# An antibody Fv against the iron-binding protein IscA

The surface that this antibody covered on IscA, an Fe-S cluster assembly protein from Pseudonocardiaceae, comprised a helix, the loop following it and several neighboring strands. It offered nonpolar side chains interspersed with polar groups and exposed backbone.

Target sequence: MLLITPDAGLAIQALTEQAGVAVDGGLRIDTLSANGSVPNFALSIAALPDEADQVVTEETTGSRVLLDSLTASYLADQELDVSSDAEGAFRFRFTPTAQAD

Starting Fv: VH: EVQLVQSGAEVKKPGASVKVSCKASGYTFTRHYMHWVRQAPGQGLEWIGGIFPGFDVKIYRRKFQGRVTMTADTSTSTVYMELSSLRSEDTAVYYCARSHGTYFDYWGQGTLVTVSS VL: DVQVTQSPSSLSASVGDRVTITCRSSQSVLYSGGRNYLSWYLHKPGKAPQLLIYEASNRASGVPDRFSGSGSGTDFTLTISSLQPEDFATYYCMQGDGISPTFGQGTKVEIK

The predicted pose of the binder on its target:
Amino acid sequence: MLLITPDAGLAIQALTEQAGVAVDGGLRIDTLSANGSVPNFALSIAALPDEADQVVTEETTGSRVLLDSLTASYLADQELDVSSDAEGAFRFRFTPTAQAD
Amino acid sequence: EVQLVQSGAEVKKPGASVKVSCKASGYTFTRHYMHWVRQAPGQGLEWIGGIFPGFDVKIYRRKFQGRVTMTADTSTSTVYMELSSLRSEDTAVYYCARSHGTYFDYWGQGTLVTVSS
Amino acid sequence: DVQVTQSPSSLSASVGDRVTITCRSSQSVLYSGGRNYLSWYLHKPGKAPQLLIYEASNRASGVPDRFSGSGSGTDFTLTISSLQPEDFATYYCMQGDGISPTFGQGTKVEIK
Repeated sequence: MLLITPDAGLAIQALTEQAGVAVDGGLRIDTLSANGSVPNFALSIAALPDEADQVVTEETTGSRVLLDSLTASYLADQELDVSSDAEGAFRFRFTPTAQAD
Repeated sequence: EVQLVQSGAEVKKPGASVKVSCKASGYTFTRHYMHWVRQAPGQGLEWIGGIFPGFDVKIYRRKFQGRVTMTADTSTSTVYMELSSLRSEDTAVYYCARSHGTYFDYWGQGTLVTVSS
Repeated sequence: DVQVTQSPSSLSASVGDRVTITCRSSQSVLYSGGRNYLSWYLHKPGKAPQLLIYEASNRASGVPDRFSGSGSGTDFTLTISSLQPEDFATYYCMQGDGISPTFGQGTKVEIK
């Protein structure tokens, strides 16, 4: 299952609150292409999950990530984090999780 | 004070593209969505899309999907809207507007884009 | 998607008149947090739109108290209690969250 850092949770909270969709909404991640070992993803904000979405919640903030089943399988061993620059801009990134054997 | 200052009027031929800028000041640029709204002659207001400059998150109205591109430059606090494959019905005044949650609290002065052969 | 209909499309009024404009959304704009995502704007030719009312009933900063908003769910009203010369304009309601807003078609308020 995708892990979400507290910092990514705060970023998602800001995005959803500033769009007025914080109660039921979340960061939507969609798979664009599967050529190669790592597929490309697109990020957007949705007001509600689709009916078949998997919903992953960051515990500290309650922020939600919305995934279809394909995207959820691609991200199962990943952690969603965020980095910032000195101007206050943020970038989401995925890193492999350290999994126990 | 919050100010949104847009680029000047444009005249374009059908099939061309136009890129309109909106320079923001007086607030934290990376913490608010910026939207684009247009009004064609004799018509009402029409929402085009929005961008969150802090994360480069973009939301386009389906009607414009594939023809509109919004970008932001955080170093100049400027948002750009590019509309391609222009048609005569794209003739309108284009406004940028800052949102606070679900409403647009500050607006740019508008940019007239005229598409004529 | 969501249809937003204003009524009337236009009206003529005199200074001092009470003016009422209605806005109806095809779907409820009352979100689970108890807030109605419905705002009202004033628009004059050659000028940018101006926010009047947000979340159905809250006046924006600097908006005179003759403007008031009411309603919940699908049916909303903008009231101008005593029309002033500067109030002759087109008024728009807008519904929705910040990712799918829809404007009504507008109501033109003209001098009689």

All structures and binding outcomes described here were computed, not measured. Antibody residues are labelled heavy or light and numbered sequentially along each chain. Each variant was built on, and compared with, the best design so far, called the template.

## Heavy Tyr33Ser/Val57Tyr

Heavy Tyr33Ser/Val57Tyr left the antibody a weaker predicted binder. Heavy Tyr33, in CDR-H1, had hydrogen-bonded to the backbone of target Leu15 and rested against Gln18 and Ala19, while heavy Val57, in CDR-H2, touched the same leucine. The variant could not be placed reliably. Serine probably lacked the reach for that bond, although the added bulk in CDR-H2 may also have mattered.

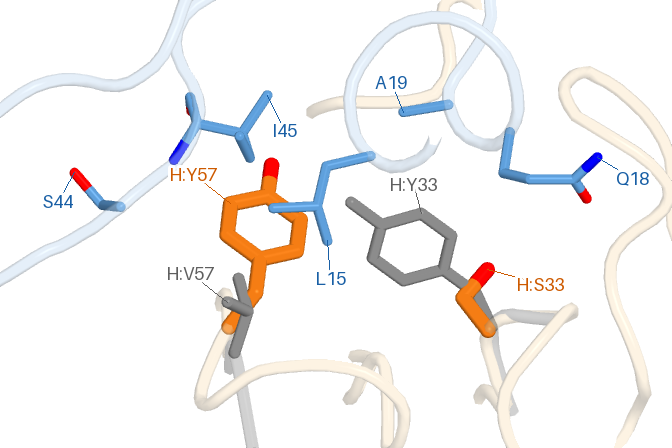
Heavy Tyr33Ser/Val57Tyr overlaid on the template's pose, with old side chains gray, new ones orange, and target Leu15, Gln18, Ala19, Ser44 and Ile45 blue. These views use one predicted model apiece and draw its polar contacts as dashes; some don't hold up in repeat predictions, and the text doesn't count them.

## Heavy Gly54Asn/Val57Ala

Predicted binding, given heavy Gly54Asn/Val57Ala, dropped. In CDR-H2, heavy Gly54 had formed a backbone hydrogen bond with target Phe90. No dependable pose emerged; asparagine may have disturbed the loop, or alanine may have covered target Leu15 less well than valine.

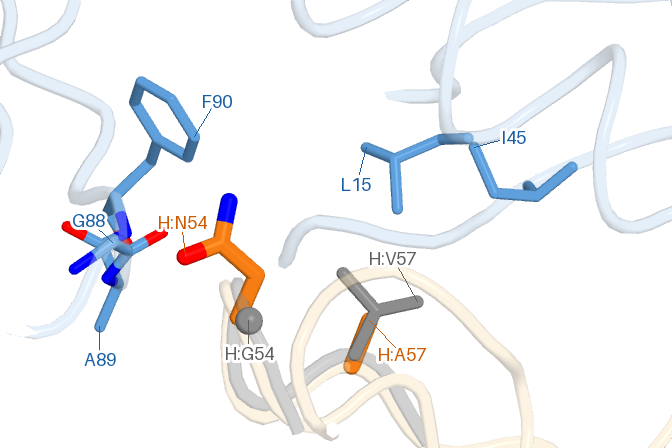
Heavy Gly54Asn/Val57Ala overlaid on the template's pose near target Leu15, Ile45 and Phe90.

## Light Asp97Leu

The light Asp97Leu variant was expected to bind less tightly than the template. This CDR-L3 aspartate had lain against target Val21. Leucine might seem a natural partner for valine, but the modelled complex became uncertain, suggesting that the site preferred a polar side chain.

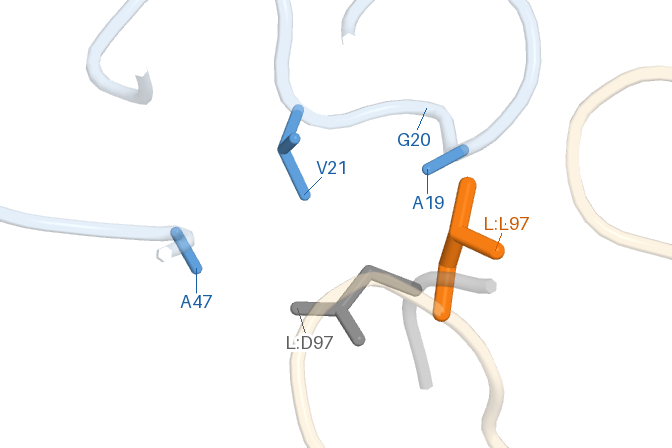
Light Asp97Leu overlaid on the template's pose beside target Ala19, Gly20, Val21 and Ala47.

## Heavy Thr30His/light Ile99Trp

The short verdict on heavy Thr30His/light Ile99Trp was likely worse binding. Heavy Thr30, in CDR-H1, had only grazed target Gly88 and Ala89, whereas light Ile99, in CDR-L3, nestled against target Val21, Ile45, Ala46 and Ala47. Tryptophan may have overfilled that site, but the pose was unresolved and neither mutation was tried alone.

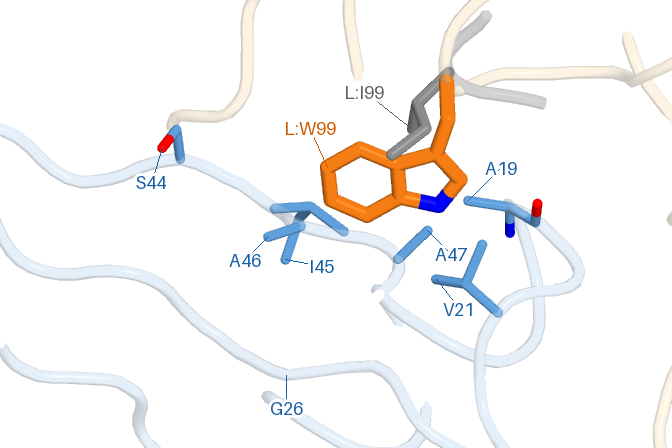
Light Ile99Trp overlaid on the template's pose among target Val21, Ile45, Ala46 and Ala47.

## Heavy Phe55Tyr

Taken on its own, heavy Phe55Tyr appeared to favor binding in the prediction, and the variant became the template. At this CDR-H2 position, both rings occupied the hydrophobic patch of target Ala11, Leu15, Val82, Phe90 and Phe92. Tyrosine preserved the aromatic packing while adding a hydroxyl, but the unchanged contacts did not explain the gain.

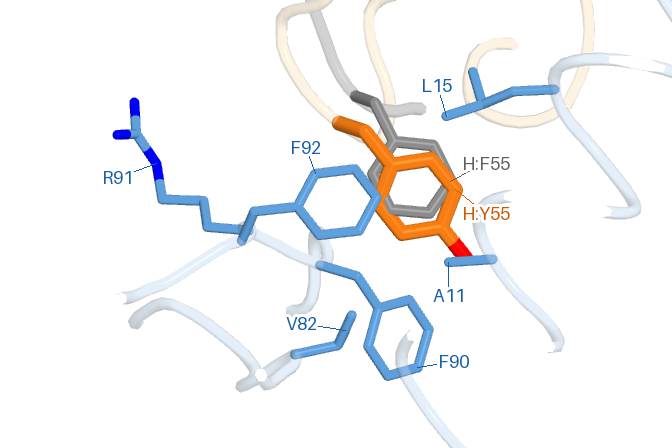
Heavy Phe55Tyr among target Ala11, Leu15, Val82, Phe90 and Phe92.

## Heavy Phe52Val

Heavy Phe52Val made the antibody a much weaker predicted binder. The CDR-H2 phenylalanine had covered Leu15 and Gln18 on the target helix. With valine the antibody found no convincing position, perhaps because a short, branched side chain could not span both residues.

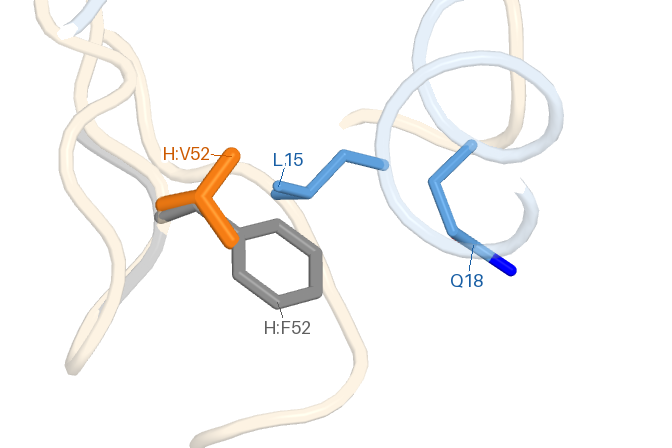
Heavy Phe52Val overlaid on the template's pose beside target Leu15 and Gln18.

## Heavy Phe52Trp/Ser99Tyr

With heavy Phe52Trp/Ser99Tyr, computed binding fell sharply. Heavy Phe52 had fitted against the target helix, while heavy Ser99, in CDR-H3, had made no lasting contact. Either enlargement could have crowded the interface or neighboring loops, and there was no trustworthy structure to distinguish them.

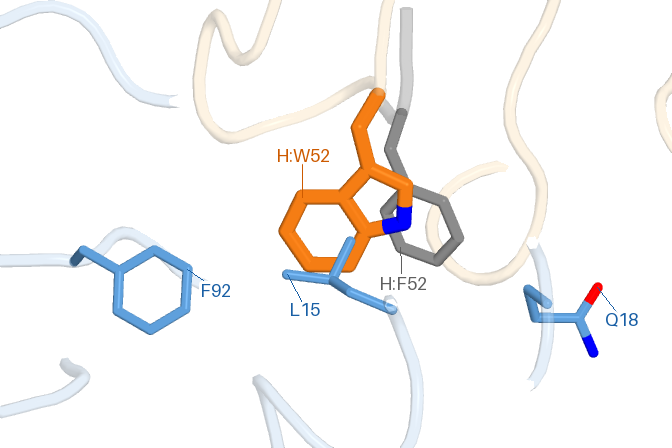
Heavy Phe52Trp overlaid on the template's pose near target Leu15, Gln18 and Phe92.

## Heavy Lys58Ile

The heavy Lys58Ile variant was predicted to bind far less tightly than the template. This CDR-H2 lysine had shared a backbone hydrogen bond with Leu43 in a target strand, and the variant's placement was doubtful. Such a bond does not require lysine, so the contact alone did not explain the loss; branching near the backbone or removal of the charge may have contributed.

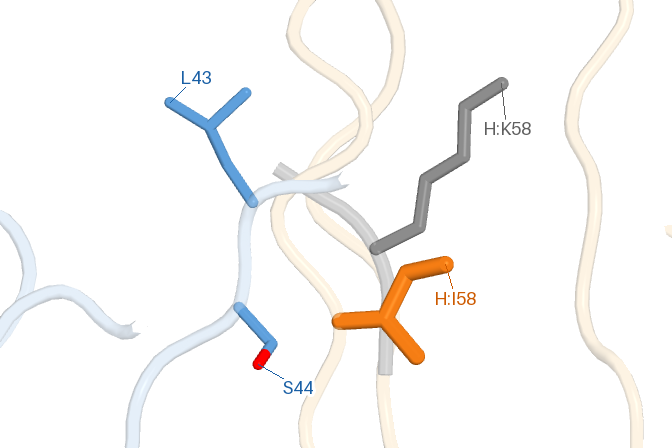
Heavy Lys58Ile beside target Leu43 and Ser44.

## Heavy Tyr55Phe/Val57Tyr

In brief, heavy Tyr55Phe/Val57Tyr meant much worse predicted binding. The first mutation undid the earlier gain at the hydrophobic patch. The second replaced a valine that, in this template, fitted against target Leu15, Leu43, Ser44 and Ile45. Tyrosine may have been too large there, although no firm pose showed it.

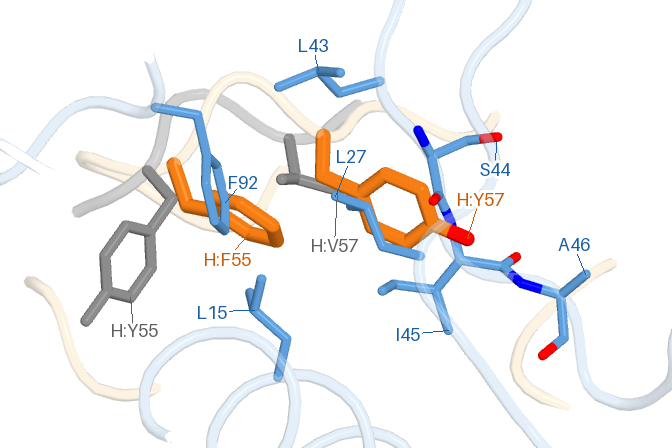
Heavy Tyr55Phe/Val57Tyr overlaid on the template's pose near target Leu15, Leu43, Ile45 and Phe92.

## Heavy His32Gln/Tyr55Met

Taken together, heavy His32Gln/Tyr55Met appeared to disfavor modelled binding. Heavy His32, in CDR-H1, had merely brushed target Gln18, whereas heavy Tyr55 had filled the hydrophobic patch. The new contacts were uncertain. Flexible methionine may have been a poor substitute for a flat ring, but the glutamine could have shared the blame.

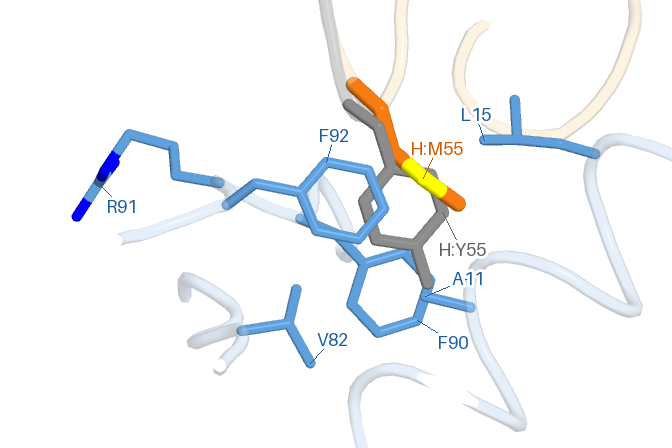
Heavy Tyr55Met among target Ala11, Leu15, Val82, Phe90 and Phe92.

## Heavy Tyr55Val/Val57Ala

Heavy Tyr55Val/Val57Ala left a far weaker predicted binder. The two original side chains had bridged Leu15 on the target helix and the adjacent strands. Shrinking both presumably removed much of this nonpolar contact, and no well-defined complex remained.

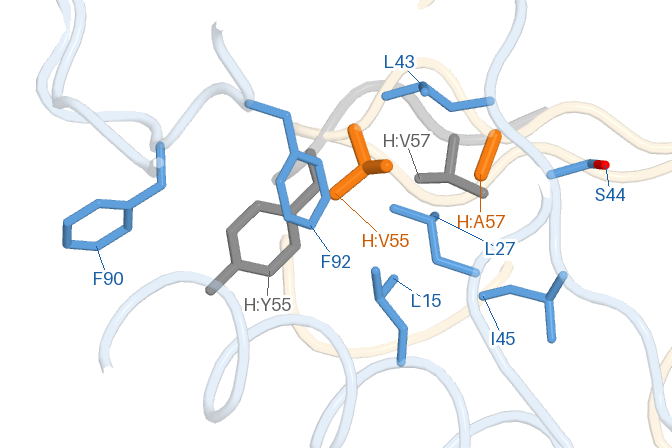
Heavy Tyr55Val/Val57Ala overlaid on the template's pose near target Leu15, Leu43, Ile45, Phe90 and Phe92.

## Light Val29Ser/Ile99Thr

Predicted binding, given light Val29Ser/Ile99Thr, rose greatly, and both mutations entered the template. Light position 29, in CDR-L1, made no persistent target contact before or after. Light Ile99 had touched target Ile45, Ala46 and Ala47; threonine kept only Ile45, and light Asp97 loosened from target Val21. These reduced contacts did not account for the gain. The smaller, more polar residues may have let the light loops settle differently, but neither could be credited alone.

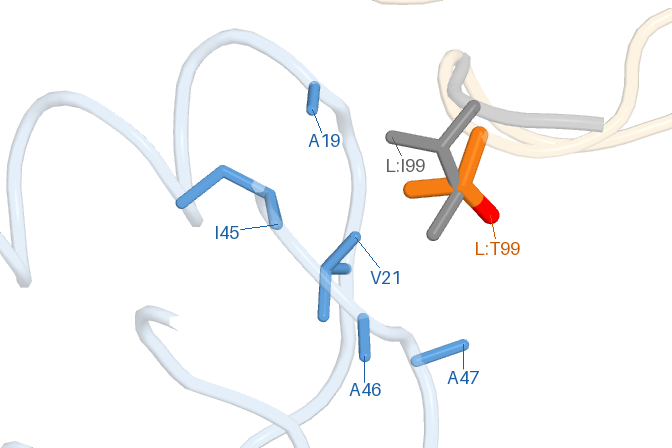
Light Ile99Thr near target Val21, Ile45, Ala46 and Ala47.

## Heavy Gly101Tyr/light Asp97Asn

The heavy Gly101Tyr/light Asp97Asn variant was expected to bind more tightly than the template, and replaced it. In CDR-H3, heavy Gly101 had scarcely reached target Gln18, whereas tyrosine lay against target Glu17. Light Asp97 had skimmed target Ala19, Gly20, Val21 and Ala47, and asparagine settled onto that glycine. Heavy Arg31 lost a backbone hydrogen bond to target Gln18. The added ring, the neutral amide or both apparently outweighed that loss.

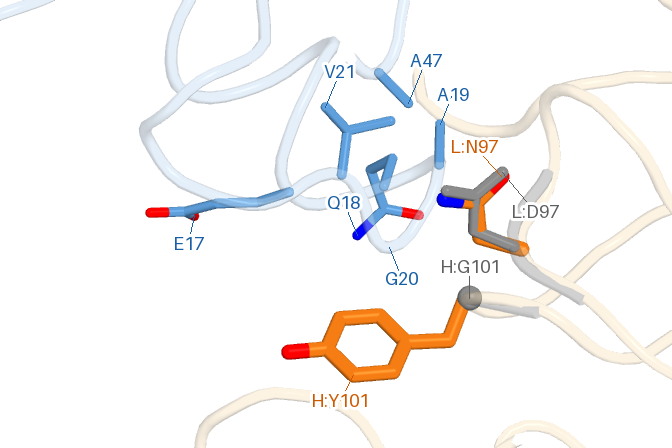
Heavy Gly101Tyr/light Asp97Asn beside target Glu17, Gln18, Gly20 and Val21.

## Heavy Tyr101Arg/Thr102Gln

The prediction for heavy Tyr101Arg/Thr102Gln was, in short, much worse binding. Heavy Tyr101 had leaned on target Glu17, and heavy Thr102 had lightly touched target Ala19 and Gly20. Arginine could in principle pair with glutamate, but no credible pose supported this. Losing the ring or lengthening its neighbor may have spoiled the fit of CDR-H3.

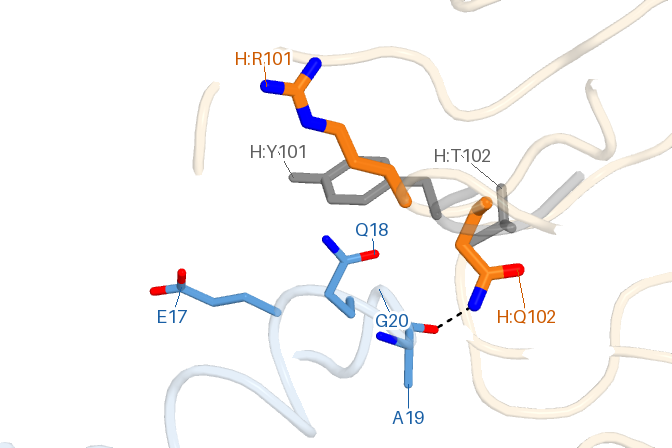
Heavy Tyr101Arg/Thr102Gln beside target Glu17, Gln18, Ala19 and Gly20.

## Heavy Gly54Leu

By itself, heavy Gly54Leu appeared neutral for predicted binding, and the template was retained. Glycine had by now only grazed target Ala89, Phe90 and Arg91; leucine packed against that phenylalanine and hydrogen-bonded to its backbone. Heavy Asp56, heavy Val57 and light Ser32 gained contacts with target Arg91, Phe92 and Val23, respectively. However, heavy Tyr55 lost its backbone bond to target Phe90, and heavy Val57 and Lys58 lost their hold on target Leu43. The gains and losses seemingly cancelled.

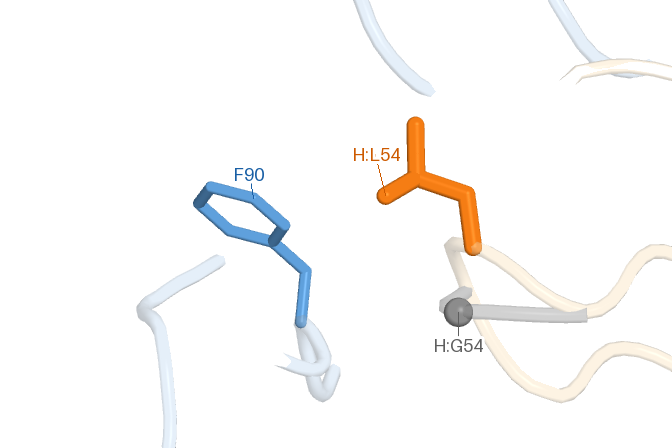
Heavy Gly54Leu beside target Phe90, with the template overlaid on the variant's pose.

## The resulting design and what the surface favored

The best design carried heavy Phe55Tyr/Gly101Tyr and light Val29Ser/Asp97Asn/Ile99Thr. It was predicted to bind far better than the starting Fv, with a confidently modelled interface.

Final Fv: VH: EVQLVQSGAEVKKPGASVKVSCKASGYTFTRHYMHWVRQAPGQGLEWIGGIFPGYDVKIYRRKFQGRVTMTADTSTSTVYMELSSLRSEDTAVYYCARSHYTYFDYWGQGTLVTVSS VL: DVQVTQSPSSLSASVGDRVTITCRSSQSSLYSGGRNYLSWYLHKPGKAPQLLIYEASNRASGVPDRFSGSGSGTDFTLTISSLQPEDFATYYCMQGNGTSPTFGQGTKVEIK

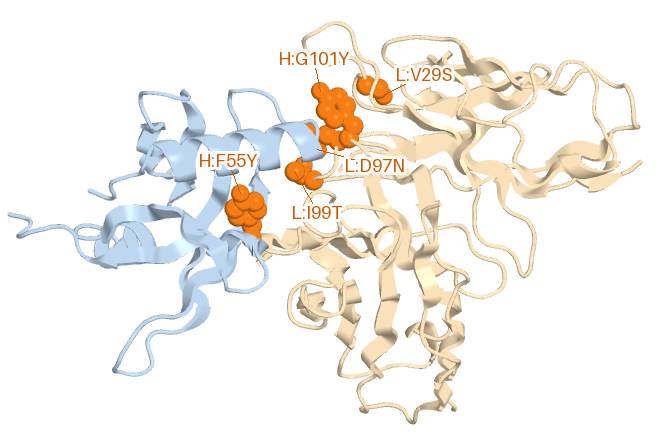
The final complex, with the target pale blue, the antibody pale orange and side chains that differ from the start as orange spheres.

The predictions favored an interface centered on CDR-H2. Tyrosine at heavy 55 suited the hydrophobic patch between the target's helix and strands, flanked by phenylalanine at heavy 52 and a compact valine at heavy 57. Hydrogen bonds to the target backbone surrounded this core: the side chains of heavy Tyr33 and light Tyr37 reached target Leu15 and Gly20, and the backbones of heavy Tyr55, heavy Lys58 and light Gly98 met target Phe90, Leu43 and Ala19.

At the edges, the predictions favored tyrosine at heavy 101 and small, neutral polar residues at light 29, 97 and 99, although these arrived in pairs. They disfavored valine at heavy 52, isoleucine at heavy 58 and leucine at light 97. Paired mutations also cautioned, less decisively, against removing the rings at heavy 33, 55 or 101, resizing heavy Val57, or placing tryptophan at heavy 52 or light 99.